Antibody variants against a bacterial parvulin-like PPIase

The antibody Fv covered a surface of a bacterial parvulin-like peptidyl-prolyl isomerase where hydrophobic side chains and histidines formed a pocket, bordered by loops bearing polar and charged residues.

Target sequence: MADQVGAAHILLMYAGSARSTATRSKEEALQQIKDMKTEIDNGADFGELAQQHSDCPSGASGGDLGTFGRGQMVPEFEQAAFSMEVGATSDVVETDFGYHLIQRTA

Starting antibody: VH: EVQLVQSGAEVKKPGSSVKVSCKASGGTFRSYIISWVRQAPGQGLEWMGAIIVASGTTNYAQKFQGRVTITADESTSTAYMELSSLRSEDTAVYYCAREGYGEFGLDYWGQGTLVTVSS VL: NFMLTQPHSVSESPGKTVTISCTRSSGNIISSYVQWYQQRPGSAPTTVIYENNKRPSGVPDRFSGSIDSSSNSASLTISGLKTEDEADYYCQSSQDPSIIYIFGGGTKLTVL

Predicted complex (target, then binder):
């Protein structure tokens, strides 16, 4: 059981999600993040999609969040990141901020 | 215009608790993230924790985990911060502040509440 | 969590330019936005820079913010210093996606 993990993520916010200035609806955000998951499963580069689409500033670094321990991220994000194998990309994860794809990097 | 108005100053004994209120007006309270930040005399700003009002999700600085509880009451548009097991080093001005939409940081601050812990 | 380190104090004469640094201890400064707050004695802080380099309405354009990824730092620059700029200045960043905020230790600006 690791005390620290490394991860990258892609975040799509929607109108009304926490910290959001996005105008896309919740339904549009969900569809768009699902489409990106499909692209990644088919070989698209996670970091490039993060740079192009993520609403998080980490998108500029390919979505890289570095390493973090438990208690540092919101619960849904933490649960997904700590349960994944290194190298895996999650299914869609919803948080108060919107919809995420998470890639476990360490 | 968004305003945050805090409850008045308090004098507390060591070992007791304090609960500071922060009443919001001029916006849609449910959409806020409310942070609590304290400042001991002559010291810097120290973030204590925050609440996303819509979901009730909280996160606390590790230093305060187990001693701080942050809540929000939508019916009165009021956030609360309760700090327990008070010590003299908890003497500080306690601020509530709203996170703005986008990545604005803490765009509106309450006036501050002085809490003095003395025996 | 990471730390943000600021000089304890800086001073400069009216009309001159000062730069206050804010160095991030771990992770990349570009992974989150940096805000700057001004705090005058006896008052709550107010935002002078948000999202690295943007000014809220009413903040004069002599206040500017910048990021230097090579030194892993942010800077607040105040040109044309006025006596009213004498205050404490704090940088702040966050760990996203979370609601955790990290403040720098603060810098006392004295305008001589």
């Amino acid at each position: 059981m690791a005390d620290q993990v490394g991860a990258a993520h892609i975040l799509l916010m929607y109108a009304g999600s926490a910290r959001s200035t996005a105008t896309r609806s919740k339904e549009e955000a969900l569809q768009q993040i699902k489409d990106m998951k499909t692209e990644i499963d088919n070989g698209a580069d996670f970091g490039e999609l993060a740079q192009q689409h993520s609403d998080c500033p980490s998108g500029a670094s390919g979505g890289d969040l570095g390493t973090f321990g438990r208690g540092q991220m919101v619960p849904e994000f933490e649960q997904a990141a700590f349960s994944m194998e290194v190298g895996a990309t999650s299914d869609v994860v919803e948080t108060d901020f919107g919809y995420h794809l998470i890639q476990r990097t360490a | 215009e968004v305003q945050l108005v805090q409850s008045g100053a308090e004098v507390k004994k060591p070992g007791s608790s304090v609960k500071v209120s922060c009443k919001a007006s001029g916006g849609t309270f449910r959409s806020y993230i409310i942070s609590w930040v304290r400042q001991a005399p002559g010291q810097g700003l120290e973030w204590m924790g925050a609440i996303i009002v819509a979901s009730g999700t909280t996160n606390y600085a590790q230093k305060f985990q187990g001693r701080v509880t942050i809540t929000a009451d939508e019916s009165t548009s009021t956030a609360y911060m309760e700090l327990s097991s008070l010590r003299s080093e908890d003497t500080a001005v306690y601020y509530c502040a709203r996170e703005g939409y986008g990545e604005f940081g803490l765009d509106y601050w309450g006036q501050g509440t002085l809490v003095t812990v003395s025996s | 969590n990471f730390m943000l380190t600021q000089p304890h104090s800086v001073s400069e004469s009216p009309g001159k330019t000062v730069t206050i640094s804010c160095t991030r201890s771990s992770g990349n400064i570009i992974s989150s936005y940096v805000q700057w707050y001004q705090q005058r004695p006896g008052s709550a802080p107010t935002t002078v820079i948000y999202e690295n380099n943007k000014r809220p309405s009413g903040v004069p354009d002599r206040f500017s913010g910048s990021i230097d990824s090579s030194s892993n730092s942010a800077s607040l620059t105040i040109s044309g210093l006025k006596t009213e700029d004498e205050a404490d200045y704090y940088c702040q960043s966050s760990q996203d996606p979370s609601i955790i905020y990290i403040f720098g230790g603060g810098t006392k600006l004295t305008v001589l």

Numbering runs sequentially along each chain, and residues with no chain label belong to the target. All structures and outcomes here are computed predictions, with no experiment behind them.

In the starting design, the first baseline, light-chain Pro97 of CDR-L3 sat among the target's His9, Leu65, Met73, Phe77, Phe97 and His100. Heavy-chain Glu99 and light-chain Asp96 formed salt bridges with Arg19, while CDR-H2 met target Asp96 and CDR-L1 lay along Pro57 and Ser58.

Heavy-chain I52P + G102R was predicted to be harmful. The CDR-H2 isoleucine had rested against target Asp96, and the CDR-H3 glycine had grazed Arg19, Ser20 and Thr21. The variant could not be placed reliably, so a proline-distorted loop or repulsion between arginines remained conjecture.

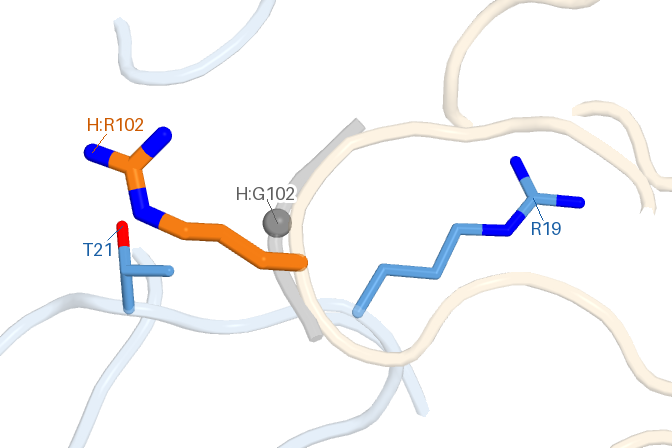
Heavy-chain G102R near target Arg19 and Thr21, with the old side chain in gray, the new in orange and target residues in blue. Here and below, any dashes link polar atoms that lie close in one sampled model; the text follows the consensus of the predictions, so the two can differ.

Heavy-chain I33V + S55R was predicted to be deleterious. The CDR-H1 isoleucine had only brushed Ala18 and Arg19, whereas the CDR-H2 serine had hydrogen-bonded to target Asp96. Arginine may have been too long to replace it despite a complementary charge, but no dependable structure emerged.

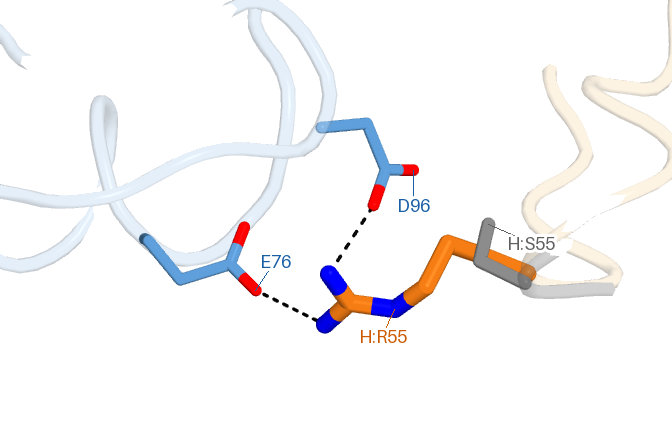
Heavy-chain S55R with target Glu76 and Asp96.

For heavy-chain S55M + light-chain P97N, the predicted effect was severely harmful. Methionine removed the hydroxyl that bonded to target Asp96, and asparagine put a polar amide in place of the pocket-filling proline ring. Either could have mattered, and the new contacts were uncertain.

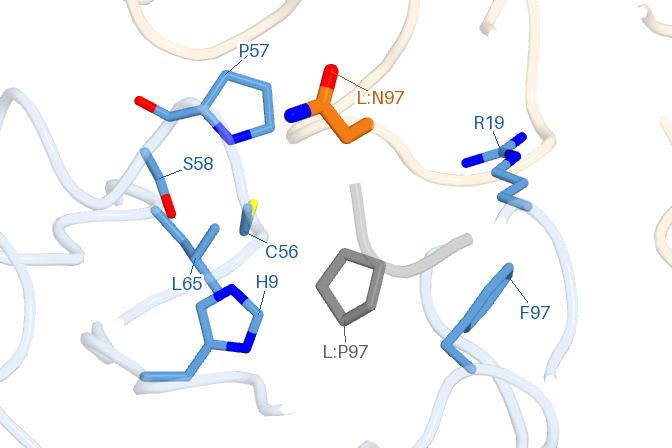
Light-chain P97N, laid onto the earlier design's pose, with target His9, Arg19, Leu65 and Phe97.

Heavy-chain S55Y + light-chain Y33M was predicted to be harmful. The new tyrosine leaned on target Asp96 without serine's hydrogen bond. In CDR-L1, methionine kept the contact with Pro57, which heavy-chain Phe104 now also reached. Losing a polar partner for the carboxylate was a plausible cost, though neither mutation was tried alone.

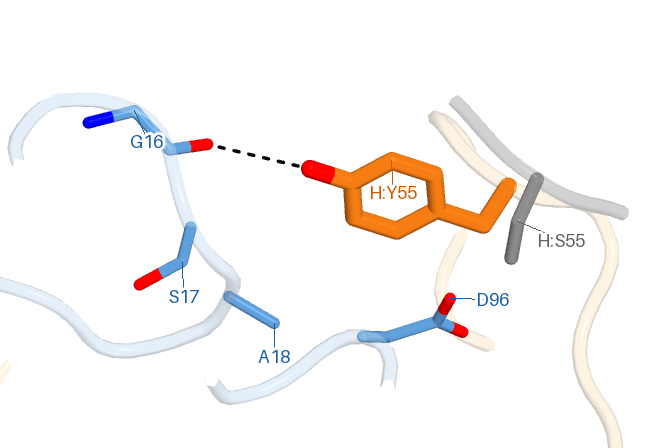
Heavy-chain S55Y beside target Ser17, Ala18 and Asp96.

Heavy-chain F104Y + light-chain S32L was predicted to be beneficial and became the baseline. The CDR-H3 phenylalanine had made no lasting contact, but tyrosine packed against Arg19 and Pro57, its hydroxyl perhaps suiting this partly polar edge. The CDR-L1 leucine, like serine, merely skimmed Pro57, and light-chain Pro97 lost Leu65. The contacts pointed toward the tyrosine without isolating it.

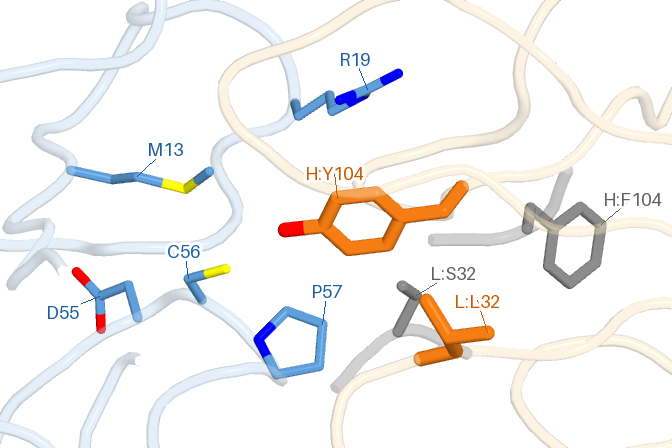
Heavy-chain F104Y + light-chain S32L, the old binder laid onto the new pose, near target Arg19, Cys56 and Pro57.

Heavy-chain Y101K, predicted to be helpful, was carried forward too. This CDR-H3 tyrosine had scarcely reached Thr21, whereas lysine lay against Ser20. Neighbouring heavy-chain Gly102 gained a backbone-to-backbone hydrogen bond with Arg19, although light-chain Ser98 lost its bond to Gln72. A flexible side chain may have let the loops settle together.

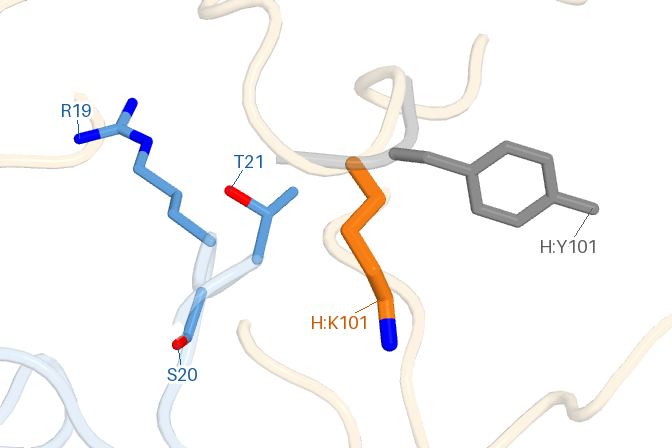
Heavy-chain Y101K alongside target Arg19, Ser20 and Thr21.

Heavy-chain I33Q + E99Y was predicted to be strongly deleterious. Glutamine stayed peripheral, as isoleucine had been. In CDR-H3, tyrosine still touched Arg19 but could not reproduce glutamate's salt bridge, and CDR-L1 lost contacts with Ser61 and Asp64. The missing charge pair seemed the likelier cause.

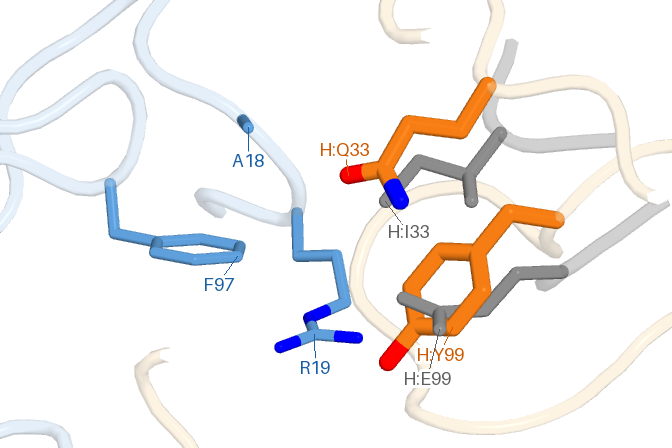
Heavy-chain I33Q + E99Y with target Ala18, Arg19 and Phe97.

Combining heavy-chain K101Y + light-chain S94Y was predicted to be harmful. The first undid a favorable mutation, yet the restored tyrosine also met Ser20, so that contact alone did not explain lysine's advantage. The second exchanged a CDR-L3 hydrogen bond to Arg19 for bulkier packing, and CDR-L1 again lost contacts with Ser61 and Asp64.

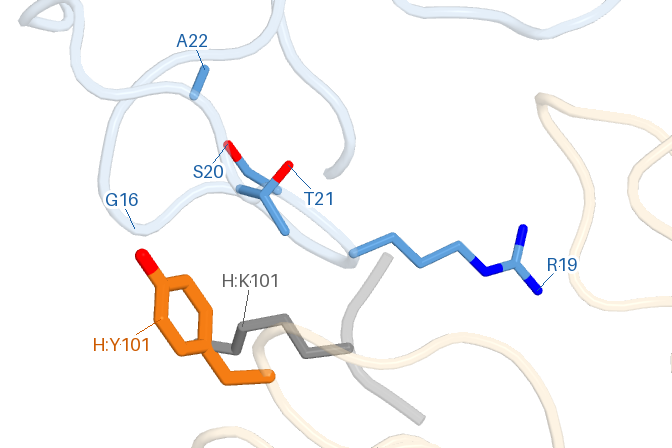
Heavy-chain K101Y near target Arg19, Ser20 and Thr21.

Light-chain Y33V + I99Y was predicted to be deleterious. Valine still met Pro57, and the new CDR-L3 tyrosine reached Val74 as well as Phe97. Light-chain Ser98 regained its bond to Gln72, but hydrogen bonds disappeared from light-chain Ser31 to Ser61 and Asp64, and from light-chain Ser94 to Arg19. The added packing apparently did not compensate.

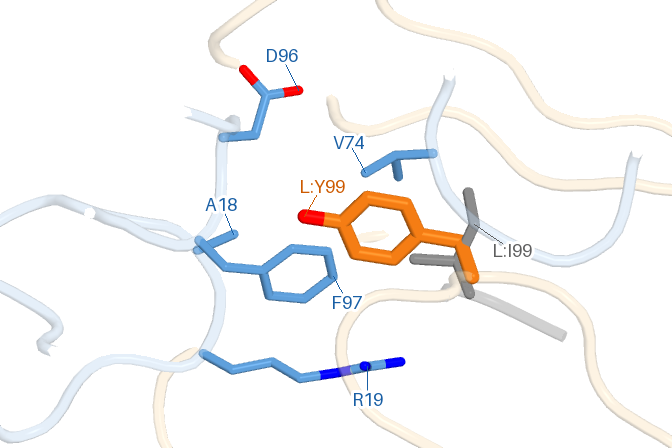
Light-chain I99Y among target Arg19, Val74 and Phe97.

The pairing of heavy-chain N59P + light-chain S98D was predicted to be very harmful. Proline gave up a marginal CDR-H2 contact with Gly71 and Gln72. Aspartate stayed against Met73 but lost serine's backbone hydrogen bond to Arg19, and heavy-chain Gly102 also lost its bond to that arginine. A carboxylate beside methionine was probably costly, though proline could also have strained its loop.

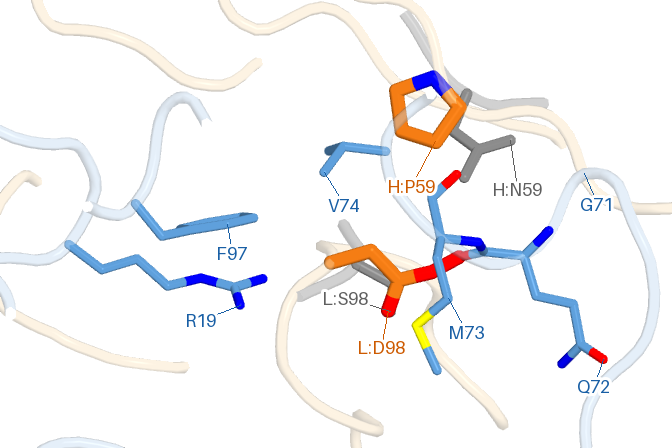
Heavy-chain N59P + light-chain S98D with target Arg19, Gly71, Gln72 and Met73.

Light-chain L32S + Q95I was predicted to be beneficial, giving a new baseline. The restored serine remained at the fringe of Pro57. In CDR-L3, glutamine had been lying against Leu65, while isoleucine packed against Met73, a reasonable hydrophobic match. Heavy-chain Ile52 gained Phe97 and light-chain Pro97 gained His9, although light-chain Ser94 lost its bond to Arg19. Isoleucine seemed the likelier contributor, but was not examined separately.

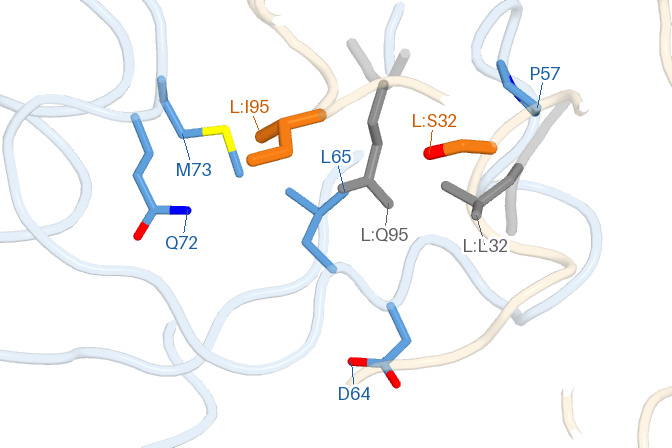
Light-chain L32S + Q95I near target Pro57, Leu65 and Met73.

Light-chain S98W + Y101I was predicted to be highly deleterious. Tryptophan contacted Met73 and Val74 but gave up serine's hydrogen bonds with Arg19 and Gln72, and light-chain Pro97 lost its hold on Leu65, Met73 and Val74. Isoleucine, further along CDR-L3, lost only tyrosine's faint contact with Arg19.

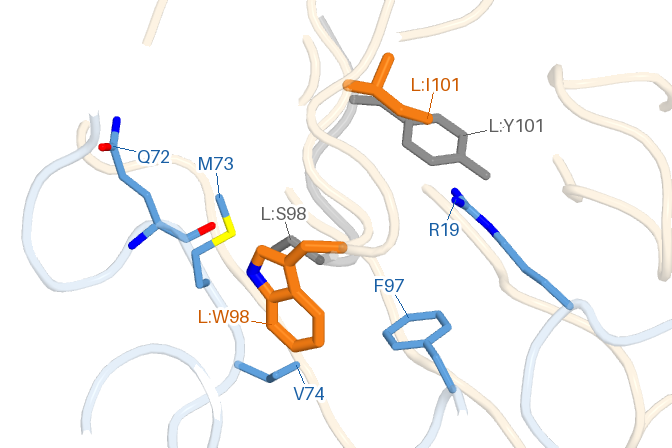
Light-chain S98W + Y101I with target Arg19, Gln72, Met73 and Val74.

With light-chain P97V + I100T, the predicted effect was harmful. Valine kept proline's backbone hydrogen bond with Val74 but no longer reached Met73 or Phe97, and threonine hardly met Gln72, where isoleucine had packed. Light-chain Asp96 traded its Arg19 salt bridge for a hydrogen bond to Ser58, suggesting a rearranged loop.

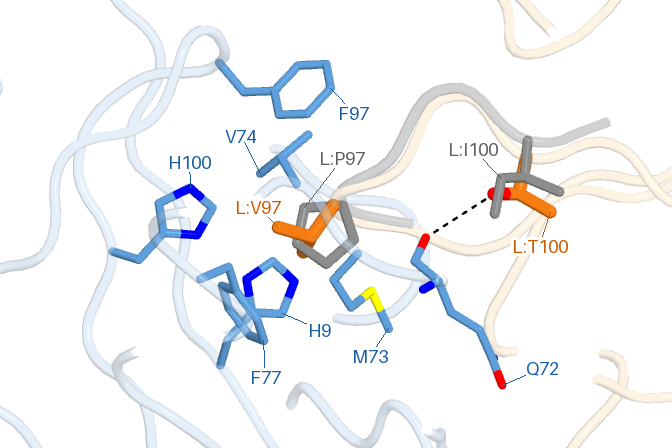
Light-chain P97V + I100T among target His9, Gln72, Met73, Phe77 and Phe97.

Heavy-chain G102S + light-chain S32F was predicted to be deleterious. Serine lost glycine's backbone bond with Arg19, perhaps because that geometry left no room for a side chain. Phenylalanine reached Leu65, but light-chain Pro97 lost that same residue and heavy-chain Ile52 left Phe97.

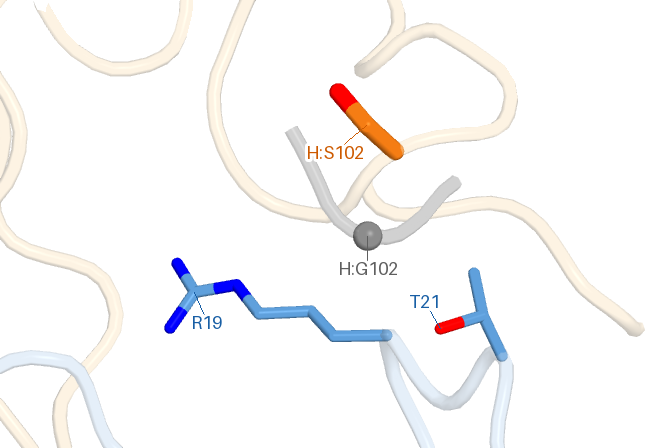
Heavy-chain G102S beside target Arg19 and Thr21.

Light-chain S32F + S98D was predicted to be severely harmful. Phenylalanine lay against Leu65 and Phe68, and CDR-L1 formed new backbone bonds with Leu65 and Thr67. Aspartate kept the Arg19 bond this time, but exchanged Gln72 and Met73 for Val74. Both aspartate variants put a charge against hydrophobic side chains, a possible shared penalty.

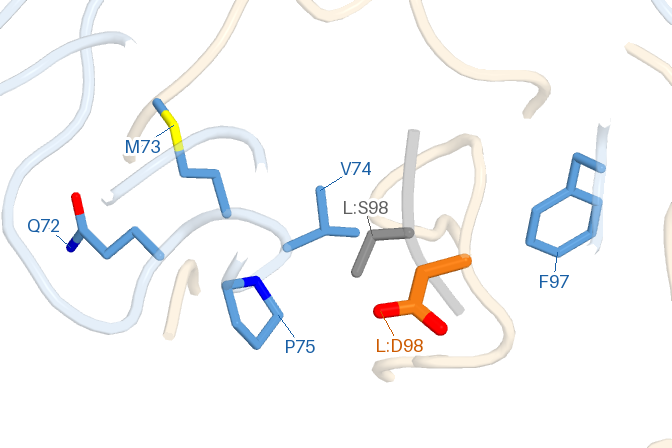
Light-chain S98D near target Gln72, Met73 and Val74.

On its own, light-chain P97V was predicted to be harmful. Valine retained the pocket contacts apart from Phe97, yet light-chain Asp96 again lost its salt bridge, and light-chain Ser98 its bond to Gln72. Proline's ring therefore appeared to position its neighbours as well as fill the pocket.

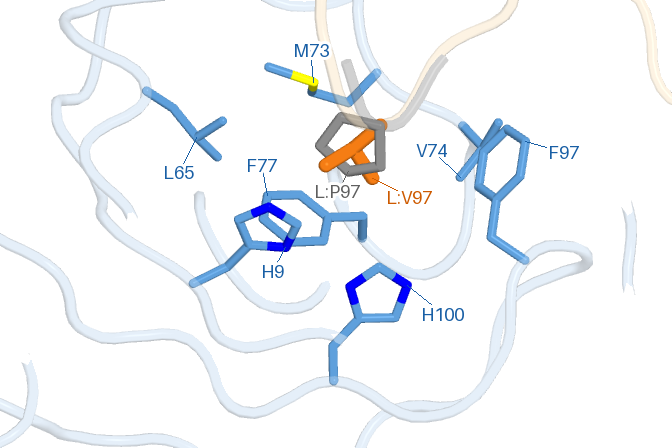
Light-chain P97V among target His9, Leu65, Met73, Phe77, Phe97 and His100.

Light-chain S98W alone was predicted to be strongly deleterious. Tryptophan lost serine's hydrogen bonds and entered the pocket against Met73, Val74, Phe77, Phe97 and His100. Light-chain Pro97 shifted toward Leu11, away from Leu65, Met73 and Val74. The indole seemingly competed with proline for the same space.

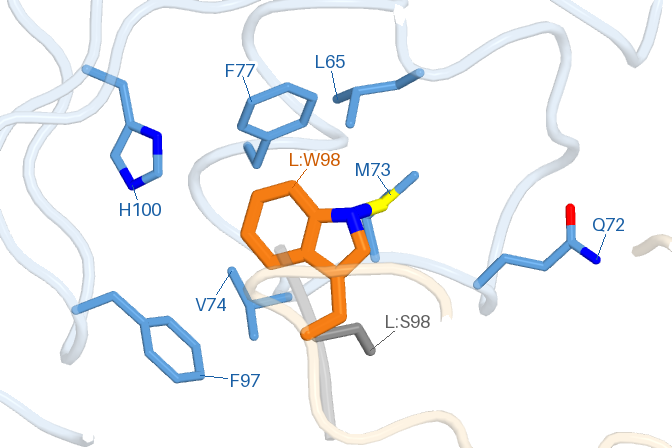
Light-chain S98W with target Met73, Val74, Phe77, Phe97 and His100.

The best design overall carried heavy-chain Y101K + F104Y and light-chain Q95I, a combination predicted to be strongly beneficial relative to the start.

Final antibody: VH: EVQLVQSGAEVKKPGSSVKVSCKASGGTFRSYIISWVRQAPGQGLEWMGAIIVASGTTNYAQKFQGRVTITADESTSTAYMELSSLRSEDTAVYYCAREGKGEYGLDYWGQGTLVTVSS VL: NFMLTQPHSVSESPGKTVTISCTRSSGNIISSYVQWYQQRPGSAPTTVIYENNKRPSGVPDRFSGSIDSSSNSASLTISGLKTEDEADYYCQSSIDPSIIYIFGGGTKLTVL

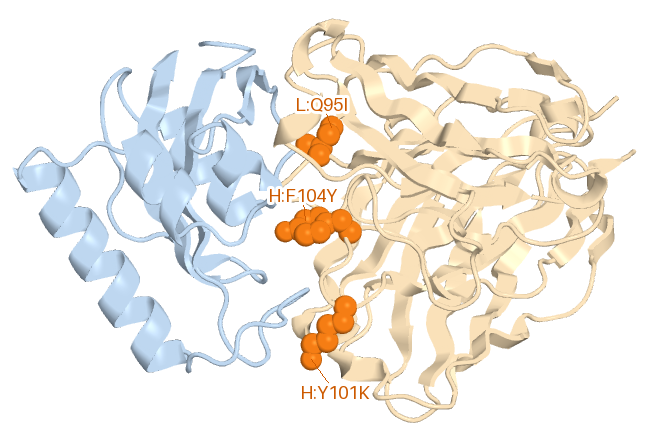
The whole final complex, with the target pale blue, the antibody pale orange and side chains differing from the start as orange spheres.

The predictions favored an interface centred on CDR-L3, with light-chain Pro97 in the hydrophobic pocket, small, uncharged light-chain Ser98 beside it, and nonpolar light-chain Ile95 against Met73. Around target Arg19, they favored acidic heavy-chain Glu99 and light-chain Asp96, together with flexible Lys101, compact Gly102 and aromatic Tyr104, all on the heavy chain. At the edges, the best design kept the hydroxyls of heavy-chain Ser55 and Thr57 on target Asp96, and light-chain Ser31 and Tyr33 along target Ser58 and Pro57. Single mutations supported only the preferences at light-chain positions 97 and 98 and heavy-chain position 101; the rest were inferred from paired mutations and modelled contacts. The predictions disfavored replacing the proline, adding bulk or negative charge at light-chain position 98, and trading salt bridges or hydrogen bonds for aromatic packing.